Scientist: The binder covers a surface made mostly of loops on plastocyanin from Betaproteobacteria.

The target sequence is MTHPLLRRLAAPGLLLALATQAPAATVTVLVNGADGQPAPNVVVQLLPAHPGTYKLPPTPYVIAQRDIHFVPYLTAVPVGAVVRFSNEDPYDHHLRSEPGGPFGNVPPAKDFEMRLPAAVGDKVASTELRFDKVGIVVLGCHLHSSMRGHLFVSETPFVAVTDANGHATIPDVPDGPVDLRTWSPEQLADQASSSRQVTGAAASFDATLNFTPPKPRRRRS

The starting minibinder is MEDRVVRFLADFVRLLRRFLERRFGGNIRVRLRITVEDDRGERRTFEVVLERRGGNRRERRRLLRRLRRALRRLRRYFEGTNARIEYEIEVLD

Co-folded model of the target and the binder:
């Protein structure tokens, strides 16, 4: 038994195995409403069959209270994420979680309530909360009853929110089959999931909501 | 097109059943009537009747407010479409 097998360790098969160990793609999803128009503020969630391991971002996700709005209006984070809530307004805000769902009966993924004092000069009050349970959190303010925002706590890190053009971009998605799911704060019924295939360094998918989202509220001038 | 509307409504009714079953709000009956017209002008009508028992008057008032808001939003989603949503909420003793 001589070492003829050692000459074959540099075989092309070894290189192919290394190329397949960590295939990952950047996935872009265009979401349209039922009217065919791009839909902003939609959570796109990918559920790979083989998700692998992942690390949470070292920097907290940020949700600001500015001009009596939550900014962003909709934030999607993986379970275990830290979110920093700040008050950039020159008056107090009373941040709280509220029940969600079409009937306002779904408990928030985390119960909390706190006062964030007014910003004074460069001093901006903030607090950090960790979200350890999958689900939705409706964000509100006791002092400003029209103020609403949404936090989606995802079971996977493969999650993003659509921009003004209806696009969501999700990096580092494992190769292979994935379930694509969408969620809108305005939906009255669950969206159908669909099976997709991720191959290569980039993939693009389209999704259509089962309703036409309402027009955005009047923009600040 | 019809399949997408039926699926949407089935999912909404499922959420409505769960909402009514898990909430204490007194005795109420919700009658939901859905009429869908296909491309040939044929109309199909679906009727769902849901009942809730138990609870107290204050919870019932809150439940009714939330329920009316949700059903109004449902009807608005189908305005200008081939589907028409009618509903009736009845308070039972």
């Amino acid at each position: 038994m001589t070492h003829p097998l050692l000459r074959r360790l540099a075989a092309p098969g070894l290189l192919l195995a290394l190329a397949t160990q960590a295939p990952a793609a950047t996935v872009t999803v265009l979401v349209n409403g039922a009217d065919g128009q791009p839909a902003p503020n939609v959570v796109v969630q990918l559920l790979p069959a083989h998700p692998g391991t992942y690390k949470l971002p070292p920097t907290p996700y940020v949700i600001a209270q500015r001009d009596i709005h939550f900014v962003p209006y909709l934030t999607a984070v993986p379970v275990g994420a830290v979110v920093r809530f700040s008050n950039e307004d020159p008056y107090d805000h009373h941040l709280r979680s509220e029940p969600g769902g079409p009937f306002g009966n779904v408990p928030p993924a985390k119960d909390f309530e706190m006062r964030l004092p007014a910003a004074v000069g460069d001093k901006v009050a903030s607090t950090e909360l960790r979200f350890d349970k999958v689900g939705i959190v409706v964000l509100g303010c006791h002092l400003h009853s029209s103020m609403r925002g949404h936090l989606f706590v995802s079971e996977t890190p493969f999650v993003a929110v659509t921009d003004a053009n209806g696009h969501a971009t999700i990096p580092d998605v494992p190769d292979g089959p994935v379930d694509l799911r969408t969620w809108s704060p305005e939906q009255l019924a669950d969206q159908a999931s669909s099976s997709r295939q991720v191959t290569g360094a980039a993939a693009s998918f389209d999704a259509t909501l089962n309703f036409t989202p309402p027009k955005p509220r009047r923009r600040r001038s | 097109m019809e399949d997408r509307v039926v699926r949407f409504l089935a999912d909404f009714v499922r959420l409505l059943r769960r909402f009514l079953e898990r909430r204490f709000g007194g005795n109420i009956r919700v009658r939901l009537r859905i009429t869908v017209e296909d491309d040939r002008g044929e109309r199909r009508t679906f009727e769902v009747v849901l009942e809730r028992r138990g609870g107290n008057r204050r919870e019932r008032r809150r439940l009714l407010r939330r329920l009316r808001r949700a059903l109004r939003r449902l009807r608005r989603y189908f305005e200008g479409t081939n589907a028409r949503i009618e509903y009736e909420i009845e308070v039972l003793d």

How do they meet?

Colleague: All structures and binding outcomes here are computed, not measured. Two binder helices lie across the target's Phe103 and Leu188, with target Glu186 and Phe211 alongside.

Scientist: What does p.Arg4Met/p.Arg66Lys/p.Leu74Asn do?

Colleague: In the binder, Arg4 grazes target Thr208, Arg66 hydrogen-bonds to the target's Gly104 backbone, and Leu74 rests on target Leu188. Predicted binding is weaker, and no reliable pose emerges. Polar asparagine probably suits Leu188 poorly, but the replacements share the blame.

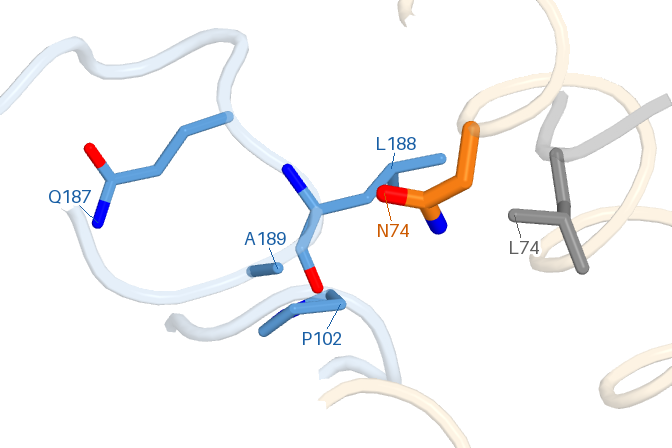
Binder p.Leu74Asn is overlaid on the parent pose near Leu188 and Ala189, with the old side chain gray, the new orange and target residues blue. Dashes in these pictures mark polar contacts in a single prediction; a bond that most other predictions lack is treated as absent in the text.

Scientist: And p.Phe8Leu/p.Arg66Leu?

Colleague: Binder Phe8 lies against target Leu188, Ala189 and Asn210, while Arg66 bonds to Gly104. Predicted affinity is lower, with the placement uncertain. Leucine covers less surface than phenylalanine and lacks arginine's hydrogen-bonding side chain, so either loss could matter.

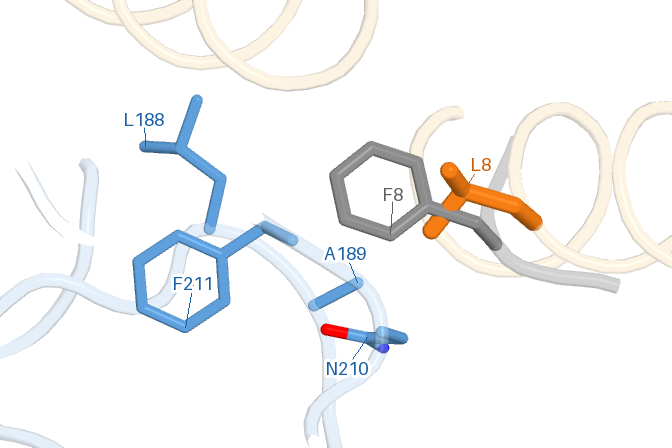
Binder p.Phe8Leu is overlaid on the parent pose beside target Leu188, Ala189, Asn210 and Phe211.

Scientist: What about p.Leu15Val?

Colleague: Binder Leu15 only brushes target Pro102, Phe103, Leu188 and Ala189. Predicted binding is essentially unchanged, so the parent sequence stays. Val15 settles against Phe103, as does binder Arg66. A smaller nonpolar residue apparently suffices here.

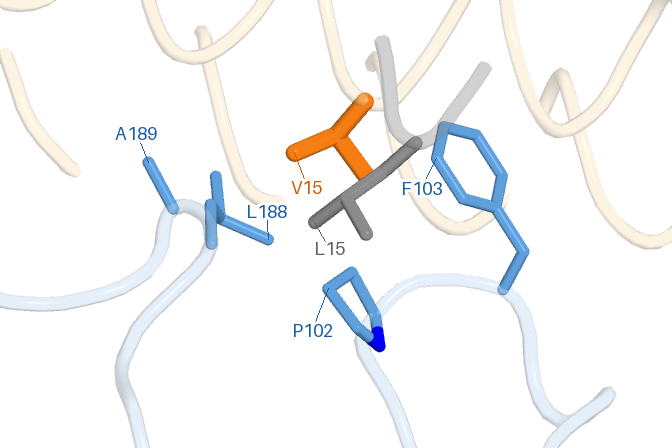
Binder p.Leu15Val appears with target Pro102, Phe103, Leu188 and Ala189.

Scientist: How does p.Arg66Lys/p.Tyr77Phe fare?

Colleague: Arg66 has its Gly104 bond, and binder Tyr77 hydrogen-bonds to the target's Glu186 backbone while touching Leu188 and Phe211. Predicted affinity is similar, and neither replacement is kept. Lys66 preserves the bond and lies against Phe103 and Gly104. Phe77 loses its hydrogen bond but contacts Glu186, Leu188 and Phe211, suggesting the hydroxyl is dispensable.

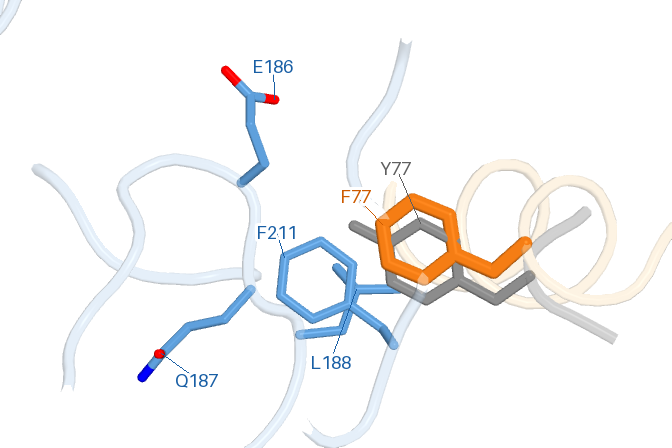
Binder p.Tyr77Phe is shown near target Glu186, Leu188 and Phe211.

Scientist: What happens with p.Leu63Val/p.Arg73Lys?

Colleague: Binder Leu63 has no lasting target contact. Binder Arg73 forms a salt bridge and a backbone hydrogen bond with Glu186, and leans on Leu188. Predicted binding is stronger, making this the parent sequence. Lys73 retains the salt bridge and Leu188 contact but loses the hydrogen bond, while Val63 stays off the target. The contacts don't explain the gain.

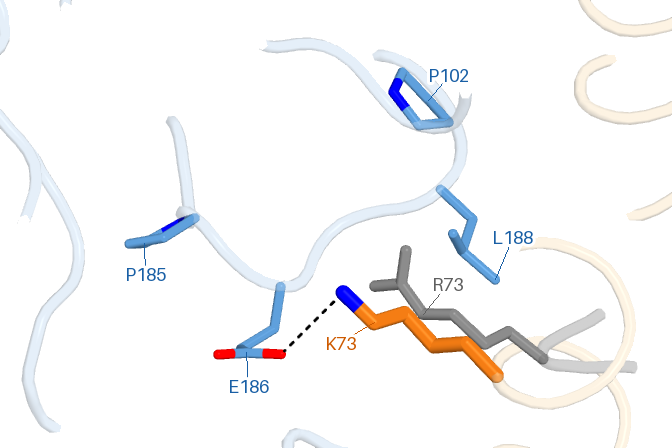
Binder p.Arg73Lys is drawn with target Pro185, Glu186 and Leu188.

Scientist: What follows from p.Leu74Lys/p.Tyr77Phe?

Colleague: Leu74 sits on Leu188. In this parent, Tyr77 hydrogen-bonds to Glu186 and contacts Leu188, Phe211 and Pro214 of the target. Predicted affinity is much lower, without a dependable pose. Since Phe77 is tolerated in an earlier variant, suspicion falls on Lys74, whose charge would be costly to bury against leucine.

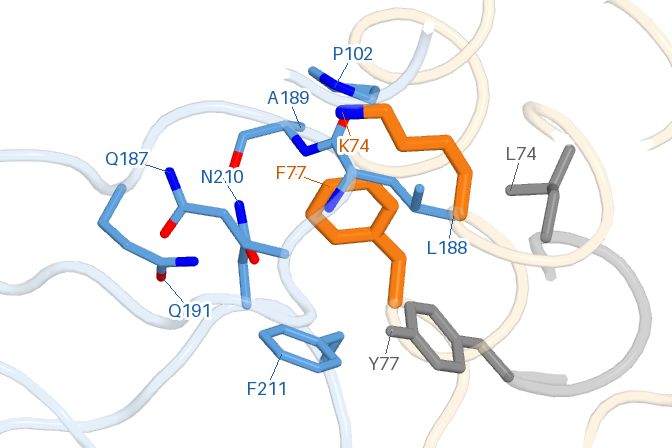
Binder p.Leu74Lys/p.Tyr77Phe is overlaid on the parent pose around target Leu188, Ala189 and Phe211.

Scientist: And p.Phe19Leu/p.Lys73Tyr?

Colleague: Binder Phe19 meets target Phe103 and Asn105, while Lys73 pairs with Glu186 and touches Leu188. Predicted binding is far weaker, and the pose is unresolved. Losing the aromatic ring at 19 could hurt, as could exchanging a flexible, charged chain at 73 for a bulky ring.

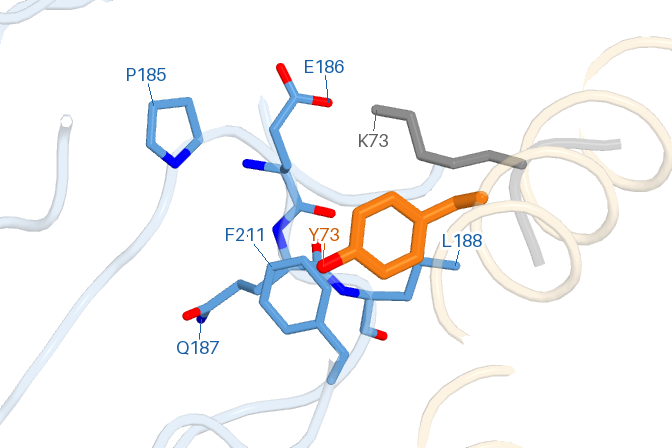
Binder p.Lys73Tyr is overlaid on the parent pose near target Glu186, Leu188 and Phe211.

Scientist: What about p.Leu16Ile/p.Arg23Glu?

Colleague: Binder Leu16 touches Phe103, and binder Arg23 has no consistent target partner. Predicted affinity holds about level, leaving the parent sequence in place. Ile16 maintains the contact, probably because it is similarly sized and nonpolar. Glu23 adds a hydrogen bond to Asn105 without evident benefit.

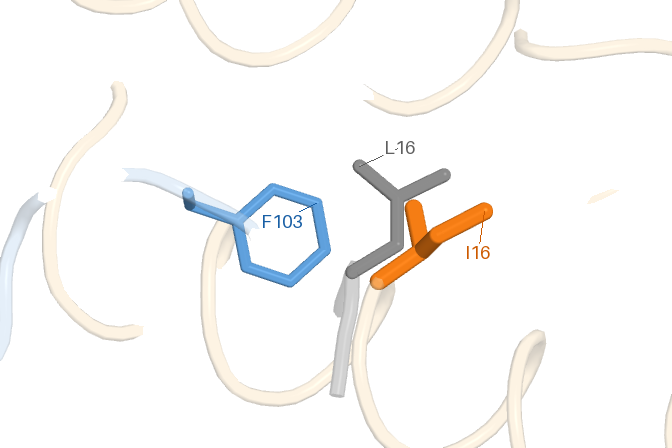
Binder p.Leu16Ile is shown beside target Phe103.

Scientist: What does p.Tyr77Gln do?

Colleague: Tyr77 hydrogen-bonds to both the backbone and side chain of Glu186, its ring lying against that residue, Leu188, Phe211 and Pro214. Predicted affinity is higher, and this replacement is carried forward. Gln77 keeps the backbone bond and the Leu188 and Phe211 contacts. A slimmer, flexible side chain may fit this partly polar spot more comfortably.

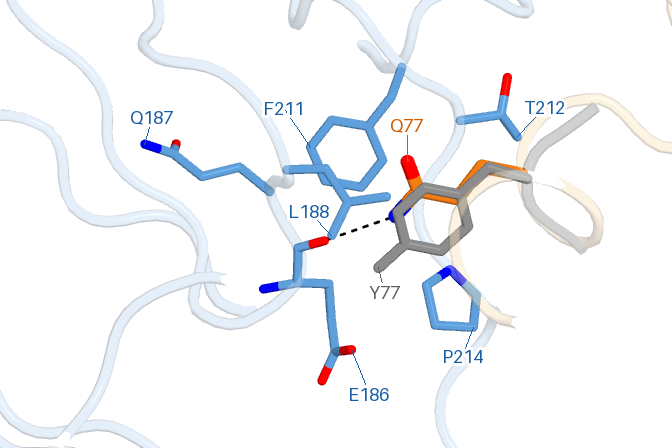
Binder p.Tyr77Gln appears among target Glu186, Leu188, Phe211 and Pro214.

Scientist: How about p.Phe12Asn/p.Leu16Asn/p.Leu67Val?

Colleague: Binder Phe12 spans Phe103 and Leu188, Leu16 touches Phe103, and binder Leu67 just skims it. Predicted binding is much weaker, with no trustworthy placement. The asparagines probably strip nonpolar cover from those target residues, though Val67 may contribute.

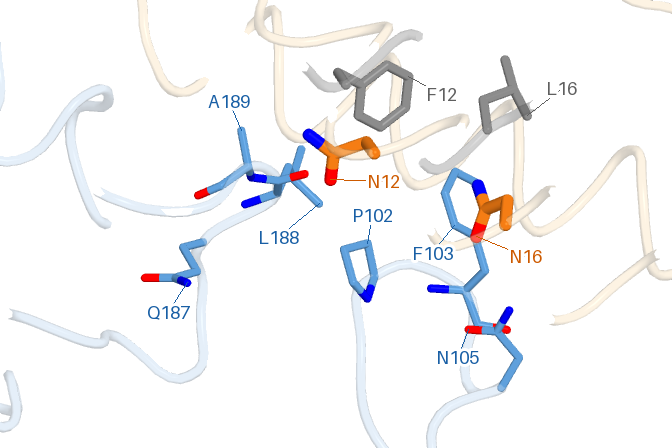
Binder p.Phe12Asn/p.Leu16Asn is overlaid on the parent pose near target Phe103, Asn105 and Leu188.

Scientist: And p.Phe12Ile/p.Leu67Val?

Colleague: Again, Phe12 bridges Phe103 and Leu188, with Leu67 at the fringe of Phe103. Predicted affinity is far lower, and the pose is uncertain. Isoleucine is nonpolar, so position 12 may need the ring's reach as well. However, both variants at 12 include Val67, which could itself disturb the binder's packing.

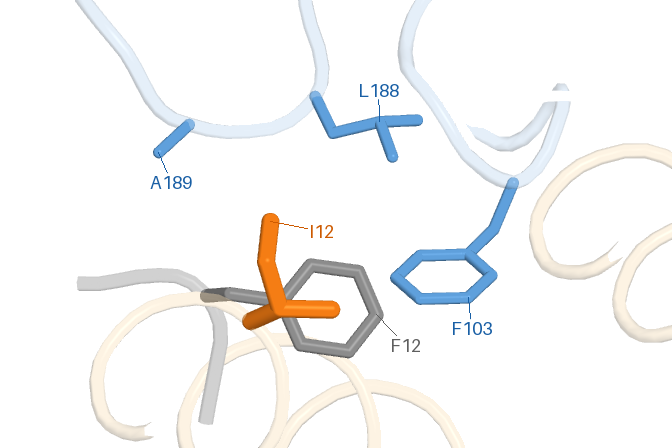
Binder p.Phe12Ile is drawn with target Phe103, Leu188 and Ala189.

Scientist: What comes of p.Phe19Trp/p.Arg66Tyr?

Colleague: Phe19 rests on Phe103 and Asn105, while Arg66 now only grazes Phe103 and Gly104. This variant has much weaker predicted binding and no reliable pose. The bulkier rings may crowd that loop. Neither variant at 19 isolates it, but a close fit for phenylalanine would be consistent with both.

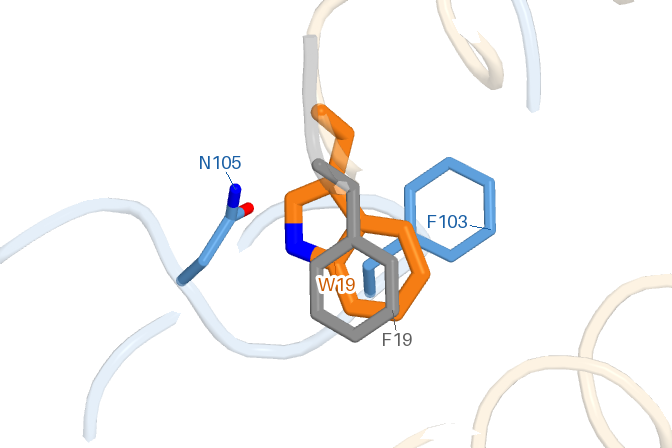
Binder p.Phe19Trp is overlaid on the parent pose beside target Phe103 and Asn105.

Scientist: What about p.Leu16Ile/p.Arg22Asn/p.Ile89Leu?

Colleague: Leu16 contacts Phe103, whereas binder Arg22 and Ile89 make no sustained target contact. Predicted binding is stronger, and all three replacements enter the parent sequence. Ile16 still meets Phe103, and the other two remain off the target. Elsewhere, Phe8 gains contact with Leu188 and Phe211, binder Thr81 reaches target Thr212, and Lys73 loses its salt bridge. The binder may be seated a little differently, but no single replacement earns the credit.

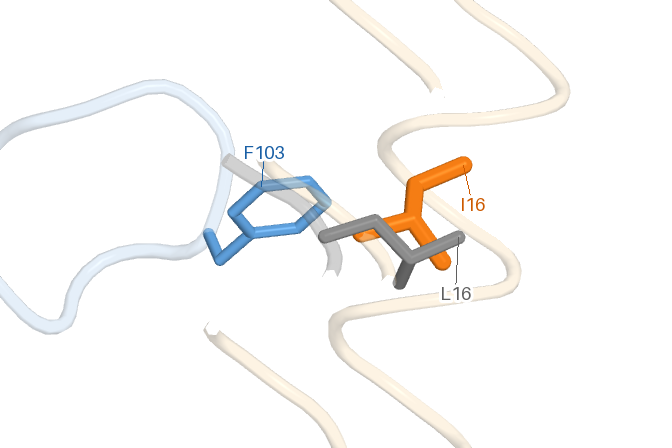
Binder p.Leu16Ile appears next to target Phe103.

Scientist: And p.Arg4Tyr?

Colleague: Arg4 now lies against target Ala34 and Asn210. Predicted affinity is lower. Tyr4 touches the same residues, but Phe8 loses contact with Phe211, so the rigid ring may shift the neighboring packing.

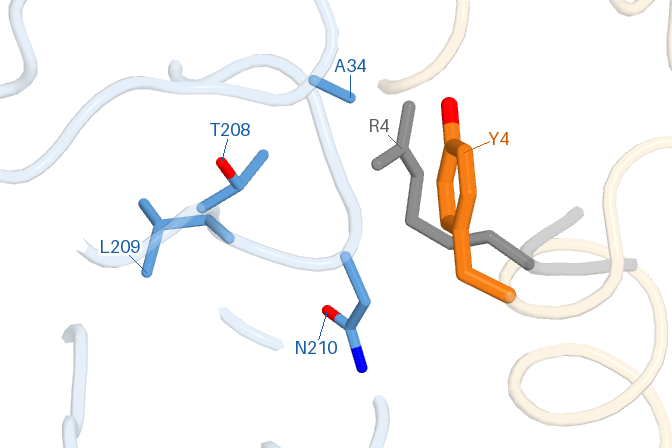
Binder p.Arg4Tyr is shown near target Ala34, Thr208 and Asn210.

Scientist: How does p.Glu2Asp/p.Leu50Val fare?

Colleague: Neither binder residue, Glu2 in a loop or Leu50 in a strand, regularly touches the target. Predicted binding is stronger, and both replacements stay. The new residues also lie off the interface, yet Leu15 gains contact with Ala189 and Arg66 regains its Gly104 bond. The effect is presumably indirect.

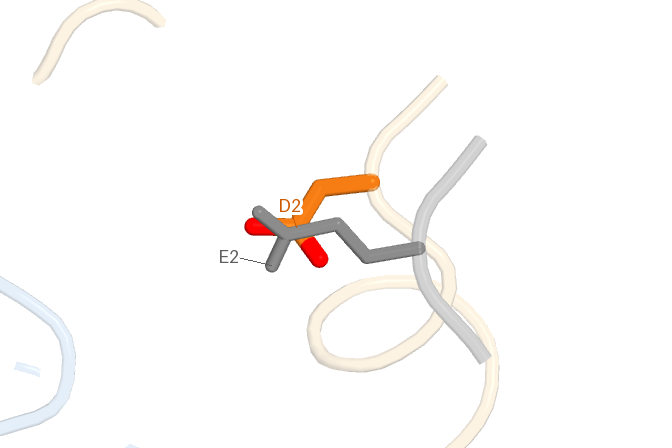
Binder p.Glu2Asp is shown with no target residue close enough to draw.

Scientist: Which design is best overall?

Colleague: That last variant, with a confidently modelled interface and much higher predicted affinity than the start. It carries p.Glu2Asp/p.Leu16Ile/p.Arg22Asn/p.Leu50Val/p.Leu63Val/p.Arg73Lys/p.Tyr77Gln/p.Ile89Leu.

Its sequence is MDDRVVRFLADFVRLIRRFLENRFGGNIRVRLRITVEDDRGERRTFEVVVERRGGNRRERRRVLRRLRRALRKLRRQFEGTNARIEYELEVLD

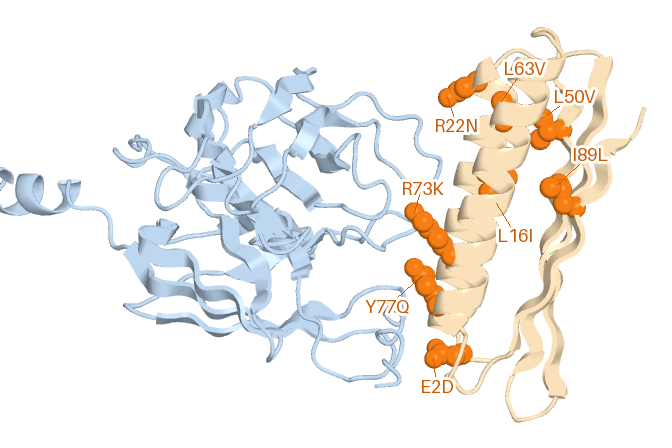
The whole final complex shows the target pale blue, the binder pale orange and side chains changed from the start as orange spheres.

Scientist: What does this target want from a binder?

Colleague: The predictions favor nonpolar cover over target Phe103 and Leu188: phenylalanine at binder positions 8, 12 and 19, leucine or valine at 15, leucine or isoleucine at 16, and leucine at 74. Around that core they favor long, flexible side chains: arginine or lysine at 66 for the Gly104 backbone, glutamine at 77 for the Glu186 backbone, and lysine at 73 against Leu188, where the salt bridge seems optional.

They disfavor tyrosine at 4. Less certainly, because these replacements come in combinations, they argue against polar residues at 12, 16 and 74, resizing the phenylalanines, shortening Leu67, and placing rings at 66 or 73.